# Minibinder edits against an HTH marR-type domain-containing protein

Target, an HTH marR-type domain-containing protein: MADTAPDVTEPTLEEQIAAYQREFQDLDPQVEKIVSALSRLNRRMNVAYGRQTSGLGISNAEWEVLKALVLSGAPYRMGPSDLAKRLGLTPAAMTHRIDRMVAEGLVTRERDESNRVRVIVELTPEGREKWLEAMRLATVFEEDLLQDLTPTERAVLGEVLTRLLRRVEHAQPDAGGRLSDLD

Starting binder: MVEEMAEMLERFLKRRYGGDKELLEKFLKKIKELAEKYGKKDTEKSAYTMALEVLKYAEKEAAKR

Predicted structure:
Amino acid sequence: MADTAPDVTEPTLEEQIAAYQREFQDLDPQVEKIVSALSRLNRRMNVAYGRQTSGLGISNAEWEVLKALVLSGAPYRMGPSDLAKRLGLTPAAMTHRIDRMVAEGLVTRERDESNRVRVIVELTPEGREKWLEAMRLATVFEEDLLQDLTPTERAVLGEVLTRLLRRVEHAQPDAGGRLSDLD
Amino acid sequence: MVEEMAEMLERFLKRRYGGDKELLEKFLKKIKELAEKYGKKDTEKSAYTMALEVLKYAEKEAAKR
């Protein structure tokens, strides 16, 4: 006899496919399995990453700024308008976020020495260390996730996922693509 | 939380450092030590703090090689 509450969050992939086939007879079960597994995996990975950043004391919003600055390369500097565009934020929302991150010591906001009209956001050593801490935790999680795959399986998976990604990026380079719209 | 993280760290370090038995033994002992320490307050924060301590220790010890 069962001592635990049933899982009320998600059906198994098999249950979902069977239910969908009853309602939509033209469903390709292999396609549904692939796209649903990708969606579920991505969602669960994002939950794990969110728990990691929360445990480090940074919000997801702050993480996105740290990531953008690191991706800009040394010396990890960006103008606030470039950050706002990169992150899809209004200027007011970006200013508020930067203010909080300055107060937390993760970034500085200074005038550009070569052009004092221009404001520059720069990653501090503390902000870079926080980004590294998040990356270290993410690496442990990601390698554990992939541990049961053979080297051949990892190579094929990486190739196939990259090929799918390029197709979507080619179709919708700015919007991130919408696979449901390609039907 | 802490014990699950400790197991994950053991697997991670075995994959990365399994070819150096002496170094791996140091890491596994450190994990046991820190898991006992942080397991007294078994929270997500404790587990992530432990993991970072283990990883920094491993990087420092590996750099001595």

All structures and effects on binding were computed rather than measured.

## 1. Binder positions 8 and 15

The first candidate carried glutamine in place of Met8 and lysine in place of Arg15, both in binder helix 1. Met8 had rested against target Val140 and Asp144, and Arg15 against Glu143. The variant's predicted binding underperformed the starting design, which remained the running best. Gln8 kept both neighbours, while Lys15 lay near the target's positively charged Arg154. Charge repulsion, or a more polar cover for Val140, may have been responsible.

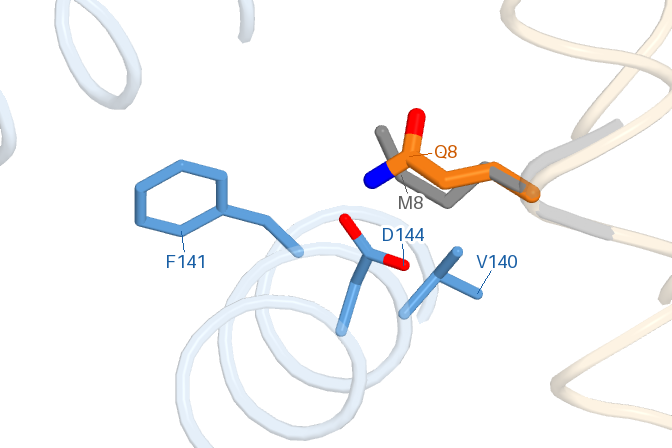
Glutamine in place of Met8 beside target Val140, Phe141 and Asp144, with the old side chain gray, the new one orange and target residues blue. Throughout, dashed lines are the polar contacts of just the one model drawn; the text counts only contacts that most of the models share.

## 2. Binder positions 8 and 12

Phenylalanine was placed at Met8, which touched target Val140 and Asp144, and leucine at Phe12, which covered Thr139, Val140 and Glu143. Carrying these edits, the binder was predicted to attach far less firmly. No reliable bound arrangement emerged. Exchanging a flexible chain for a rigid ring while shrinking its neighbour may have spoiled the fit around Val140.

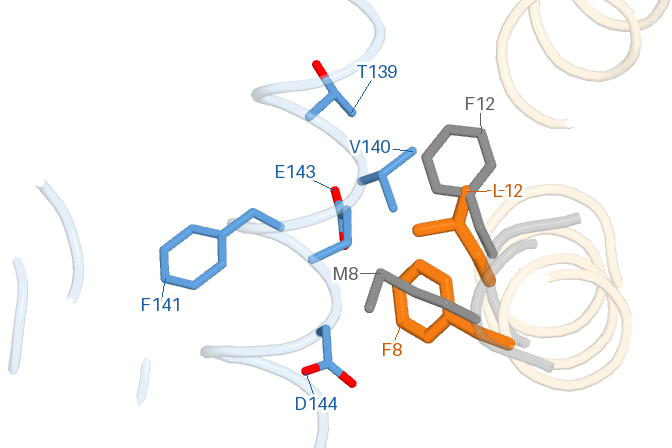
Phenylalanine in place of Met8 and leucine in place of Phe12, with target Thr139, Val140, Phe141, Glu143 and Asp144.

## 3. Binder positions 15 and 52

This candidate had lysine in place of Arg15, which met target Glu143, and glutamine in place of Leu52, which lay against Glu133 and Leu137 from binder helix 3. For this variant, predicted binding deteriorated. Lys15 again approached Arg154. Gln52 hydrogen-bonded to Arg136 and the Glu133 backbone but left Leu137, suggesting that polar bonds might not repay lost hydrophobic contact.

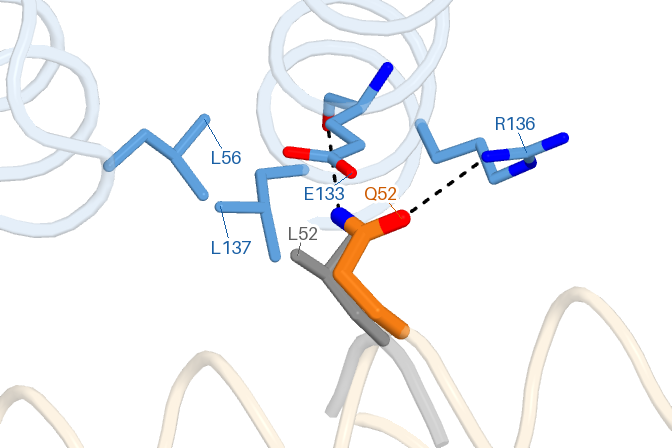
Glutamine in place of Leu52, with target Leu56, Glu133, Arg136 and Leu137.

## 4. Binder positions 9 and 11

Helix 1 received aspartate in place of Leu9, a neighbour of target Val140, and isoleucine in place of Arg11, which formed a salt bridge with Asp144. Computed binding after these edits was much worse than that of the running best. The binder could not be placed with confidence. Plausibly, a charge beside Val140 was costly, and isoleucine could not replace the salt bridge.

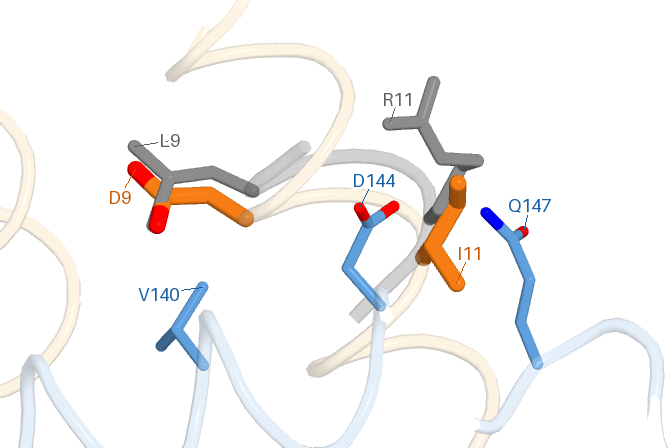
Isoleucine in place of Arg11 and aspartate in place of Leu9, with target Val140, Asp144 and Gln147.

## 5. Binder positions 12 and 52

The edits were tryptophan in place of Phe12, which sat on target Thr139, Val140 and Glu143, and glycine in place of Leu52, which met Glu133 and Leu137. The variant's modelled binding fell far short of the running best, and its position on the target was uncertain. Tryptophan may have been too bulky, while glycine removed a hydrophobic side chain and tends to destabilize helices.

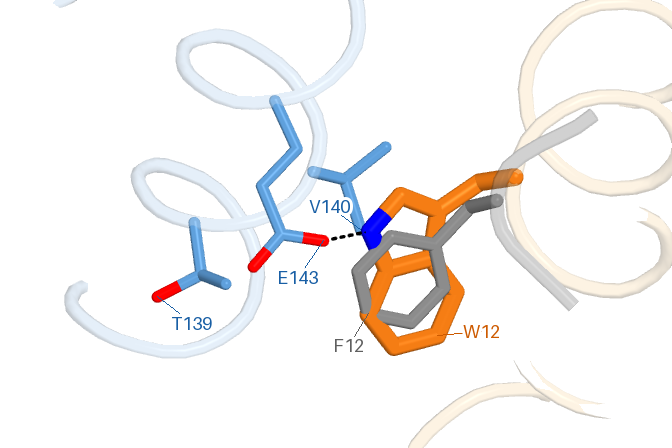
Tryptophan in place of Phe12, with target Thr139, Val140 and Glu143.

## 6. Binder positions 16 and 44

This candidate carried histidine in place of Arg16 in helix 1 and leucine in place of Glu44 in helix 3. The old residues had formed salt bridges with target Glu143 and Arg51, respectively. With these edits, the binder was predicted to attach more firmly, and it became the running best. His16 hydrogen-bonded to Glu143, Leu44 lay against Arg51, and binder Met8 additionally reached Phe141. Exposed salt bridges often contribute little, so covering arginine's aliphatic stem may have been worth more, although neither edit was tested alone.

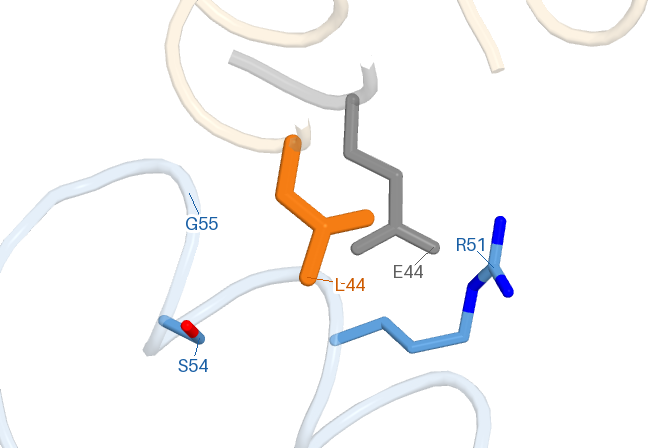
Leucine in place of Glu44, with target Arg51, Ser54 and Gly55.

## 7. Binder positions 44 and 51

Helix 3 received glutamine in place of Leu44, which touched target Arg51, and isoleucine in place of Ala51, which only grazed Leu137. Binding was predicted to deteriorate. Gln44 stayed against Arg51 and Ile51 engaged Leu137, but binder Leu9, Tyr48 and Leu55 lost Val140, Gly55 and Arg136, respectively. The branched isoleucine may have pushed neighbouring surfaces apart.

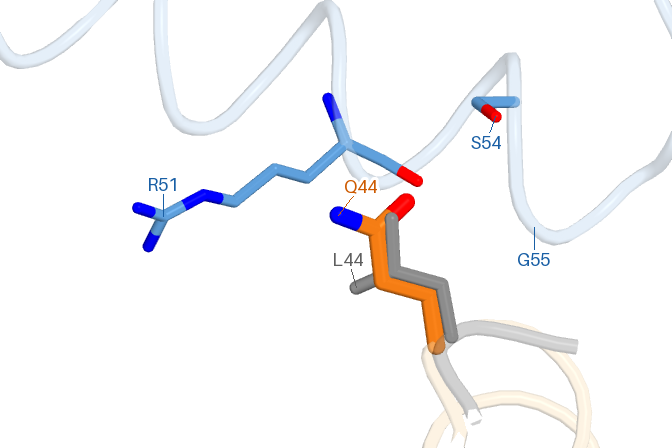
Glutamine in place of Leu44, with target Arg51, Ser54 and Gly55.

## 8. Binder positions 4 and 8

Helix 1 carried lysine in place of Glu4, a salt-bridge partner of target Arg51, and phenylalanine in place of Met8, which contacted Val140, Phe141 and Asp144. Predicted binding after these edits was far worse than that of the running best. The modelling gave no dependable complex. Lysine could have been repelled by Arg51, and the ring may have fitted poorly, as suspected in candidate 2.

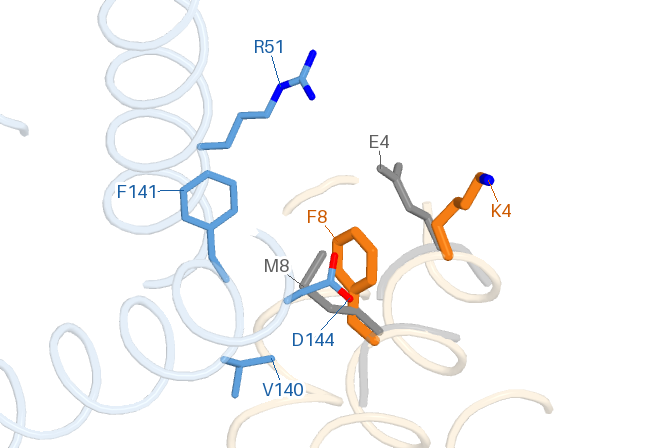
Phenylalanine in place of Met8 and lysine in place of Glu4, with target Arg51, Val140, Phe141 and Asp144.

## 9. Binder positions 4 and 52

Lysine in place of Glu4, which paired with target Arg51, was combined with phenylalanine in place of Leu52, which touched Glu133 and Leu137. The variant's computed binding underperformed the running best by a wide margin. Lys4 found no lasting partner, and Phe52 kept Leu137 but left Glu133 for Gln52, Gly55 and Leu56. Binder Tyr48 exchanged Gly55 for Phe141, and Arg15 moved its salt bridge from Asp144 to Glu143. The charge reversal or a ring-induced shift could each have contributed.

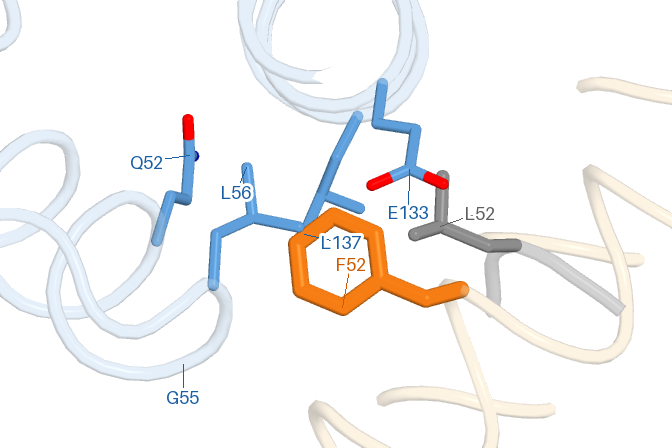
Phenylalanine in place of Leu52, with target Gln52, Gly55, Leu56, Glu133 and Leu137.

## 10. Binder positions 11 and 48

The edits were tyrosine in place of Arg11, which paired with target Asp144, and aspartate in place of Tyr48, which spanned Arg51, Gln52, Gly55 and Leu137 from helix 3. The resulting binder was expected to attach much less firmly. Tyr11 met Glu143 and Gln147 and hydrogen-bonded to Arg154, while Asp48 retained only Leu137. Both binder salt bridges to Asp144, from Arg11 and Arg15, disappeared. Their absence and a short, charged residue on a hydrophobic patch were likely liabilities.

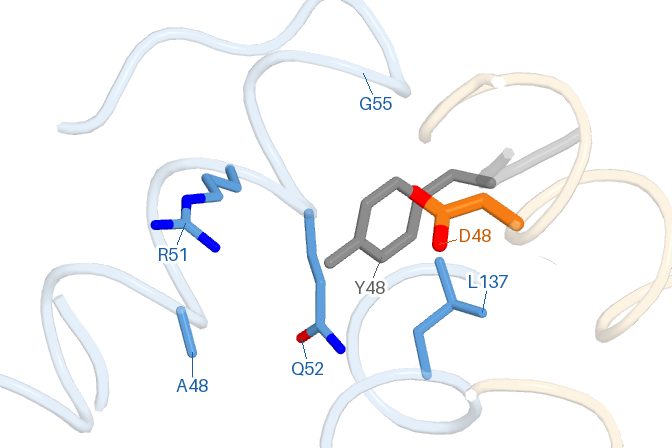
Aspartate in place of Tyr48, with target Ala48, Arg51, Gln52, Gly55 and Leu137.

## 11. Binder positions 48 and 51

This candidate had methionine in place of Tyr48, which covered target Arg51, Gln52, Gly55 and Leu137, and proline in place of Ala51, at the fringe of Leu137. For this variant, predicted binding improved, and both edits joined the running best. Met48 kept every partner except Arg51, and Pro51 settled against Leu137. Binder Leu52 gained Arg136, while Leu55 lost Arg136 and Val140. Proline usually strains a helix, but its compact ring and a flexible methionine may together have fitted Leu137 more closely.

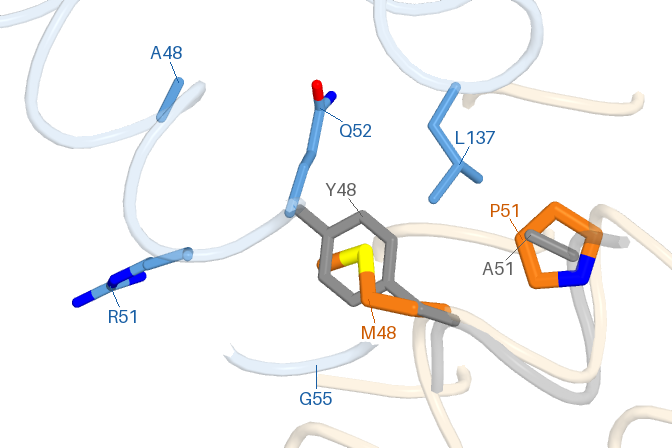
Methionine in place of Tyr48 and proline in place of Ala51, with target Ala48, Arg51, Gln52, Gly55 and Leu137.

## 12. Binder positions 15 and 52

Lysine in place of Arg15 and glutamine in place of Leu52 were applied to the new running best. Here Arg15 touched target Glu143 and paired with Asp144, and Leu52 met Glu133, Arg136 and Leu137. Modelled binding after the edits was far worse than that of the running best. Gln52 again traded Leu137 for hydrogen bonds, and Lys15 neared Arg154. The predicted penalty exceeded that of candidate 3, perhaps because both old residues now did more.

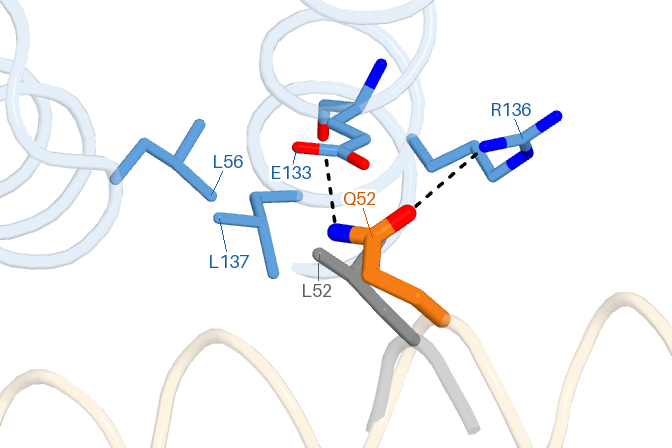
Glutamine in place of Leu52, with target Leu56, Glu133, Arg136 and Leu137.

## 13. Binder positions 11 and 44

The binder received asparagine in place of Arg11, the partner of target Asp144, and valine in place of Leu44, which rested on Arg51. The variant's predicted binding underperformed the running best. Val44 touched Arg51 and Ser54, but Asn11 scarcely reached Asp144 or Gln147. Binder Met8 lost Val140 and Phe141, and Arg15 lost its salt bridge, suggesting that helix 1 had loosened.

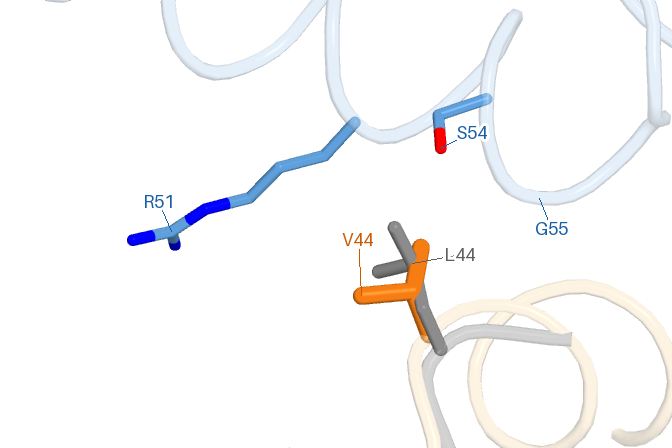
Valine in place of Leu44, with target Arg51, Ser54 and Gly55.

## 14. Binder positions 12 and 52

The edits were tyrosine in place of Phe12, which covered target Thr139, Val140 and Glu143, and histidine in place of Leu52, which met Glu133, Arg136 and Leu137. Carrying both, the binder was predicted to attach far less firmly. Tyr12 kept the same neighbours, whereas His52 hydrogen-bonded to Glu133 and left Arg136 and Leu137. Lost hydrophobic contact was a plausible cause, though tyrosine's hydroxyl could also have been unfavorable.

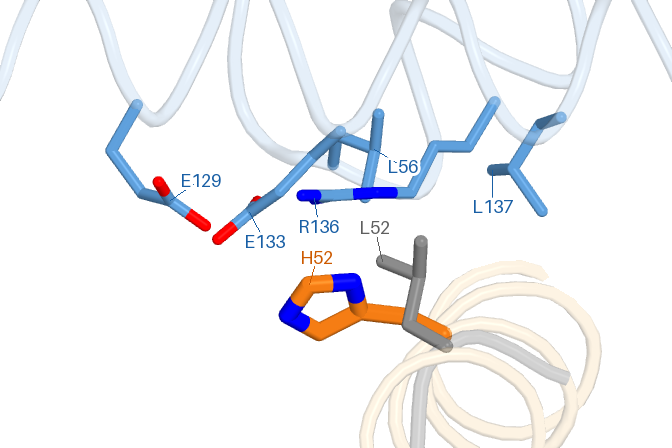
Histidine in place of Leu52, with target Leu56, Glu129, Glu133, Arg136 and Leu137.

## 15. Binder positions 48 and 52

Helix 3 carried tyrosine in place of Met48, which touched target Gln52, Gly55 and Leu137, and isoleucine in place of Leu52, which touched Glu133, Arg136 and Leu137. For this variant, computed binding deteriorated. Tyr48 regained Arg51 and binder Lys56 formed salt bridges with Glu129 and Glu133, while Ile52 lost Arg136. The contacts did not clearly explain the result, although side-chain shape may have mattered.

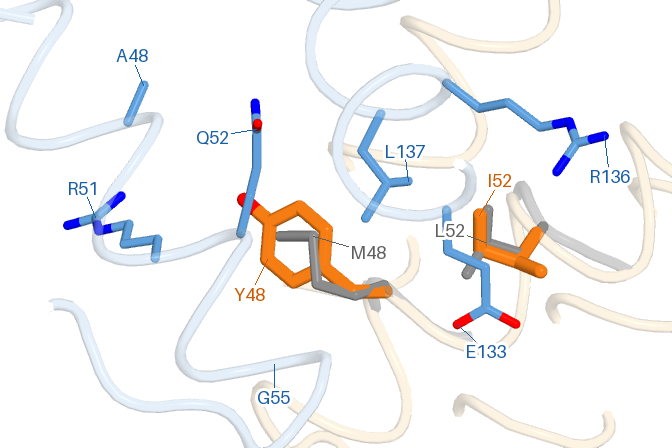
Tyrosine in place of Met48 and isoleucine in place of Leu52, with target Arg51, Gln52, Gly55, Glu133, Arg136 and Leu137.

## 16. Binder positions 8 and 15

This candidate had asparagine in place of Met8, which contacted target Val140, Phe141 and Asp144, and glutamate in place of Arg15, which engaged Glu143 and Asp144. Predicted binding after these edits was much worse than that of the running best. No trustworthy placement was obtained. Glutamate probably faced repulsion from the acidic pair, and asparagine offered little hydrophobic surface.

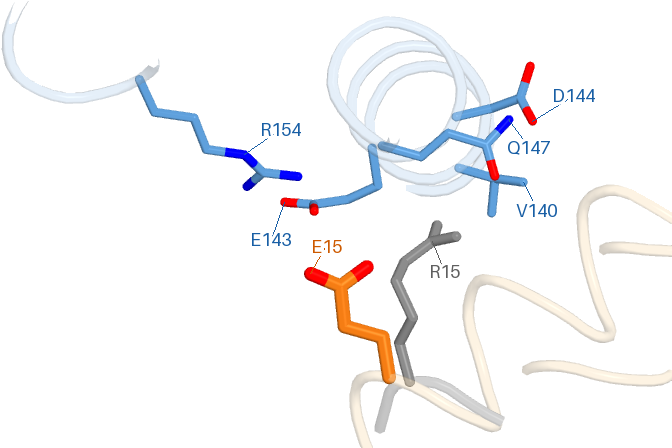
Glutamate in place of Arg15, with target Val140, Glu143, Asp144, Gln147 and Arg154.

## The final design and what the predictions favor

Candidate 11 was the best overall, carrying His16, Leu44, Met48 and Pro51. It was predicted to bind far better than the starting design, with a confidently modelled interface.

Final binder: MVEEMAEMLERFLKRHYGGDKELLEKFLKKIKELAEKYGKKDTLKSAMTMPLEVLKYAEKEAAKR

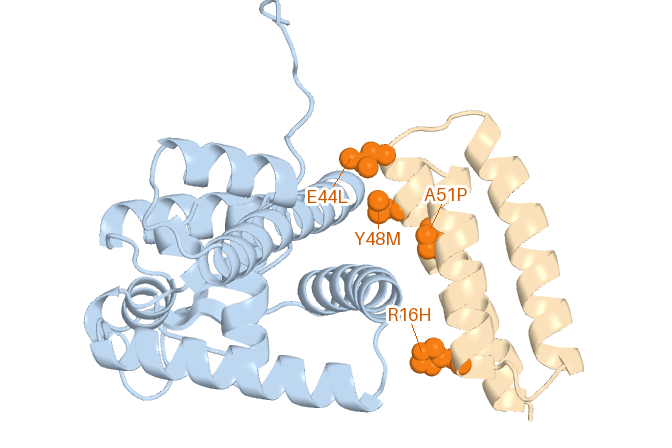
The whole final complex, with the target pale blue, the binder pale orange and side chains differing from the start as orange spheres.

Because edits came in pairs, individual preferences remained inferences. On binder helix 1, the predictions favored flexible, nonpolar Met8 and aromatic Phe12 around target Val140. They also favored long, positive Arg11 and Arg15 at Asp144, with His16 as a hydrogen-bond partner for Glu143. On helix 3, they favored nonpolar Leu44 against target Arg51, and Met48, compact Pro51 and Leu52 around Leu137. All tested departures from Leu52 accompanied weaker predicted binding, even when they added hydrogen bonds.

The predictions argued against polar or charged replacements on the Val140 and Leu137 patches, phenylalanine at binder positions 8 and 52, and lysine at positions 4 and 15. Overall, they favored closely fitted hydrophobic side chains on those two patches, with arginines alongside to meet the target's acidic residues.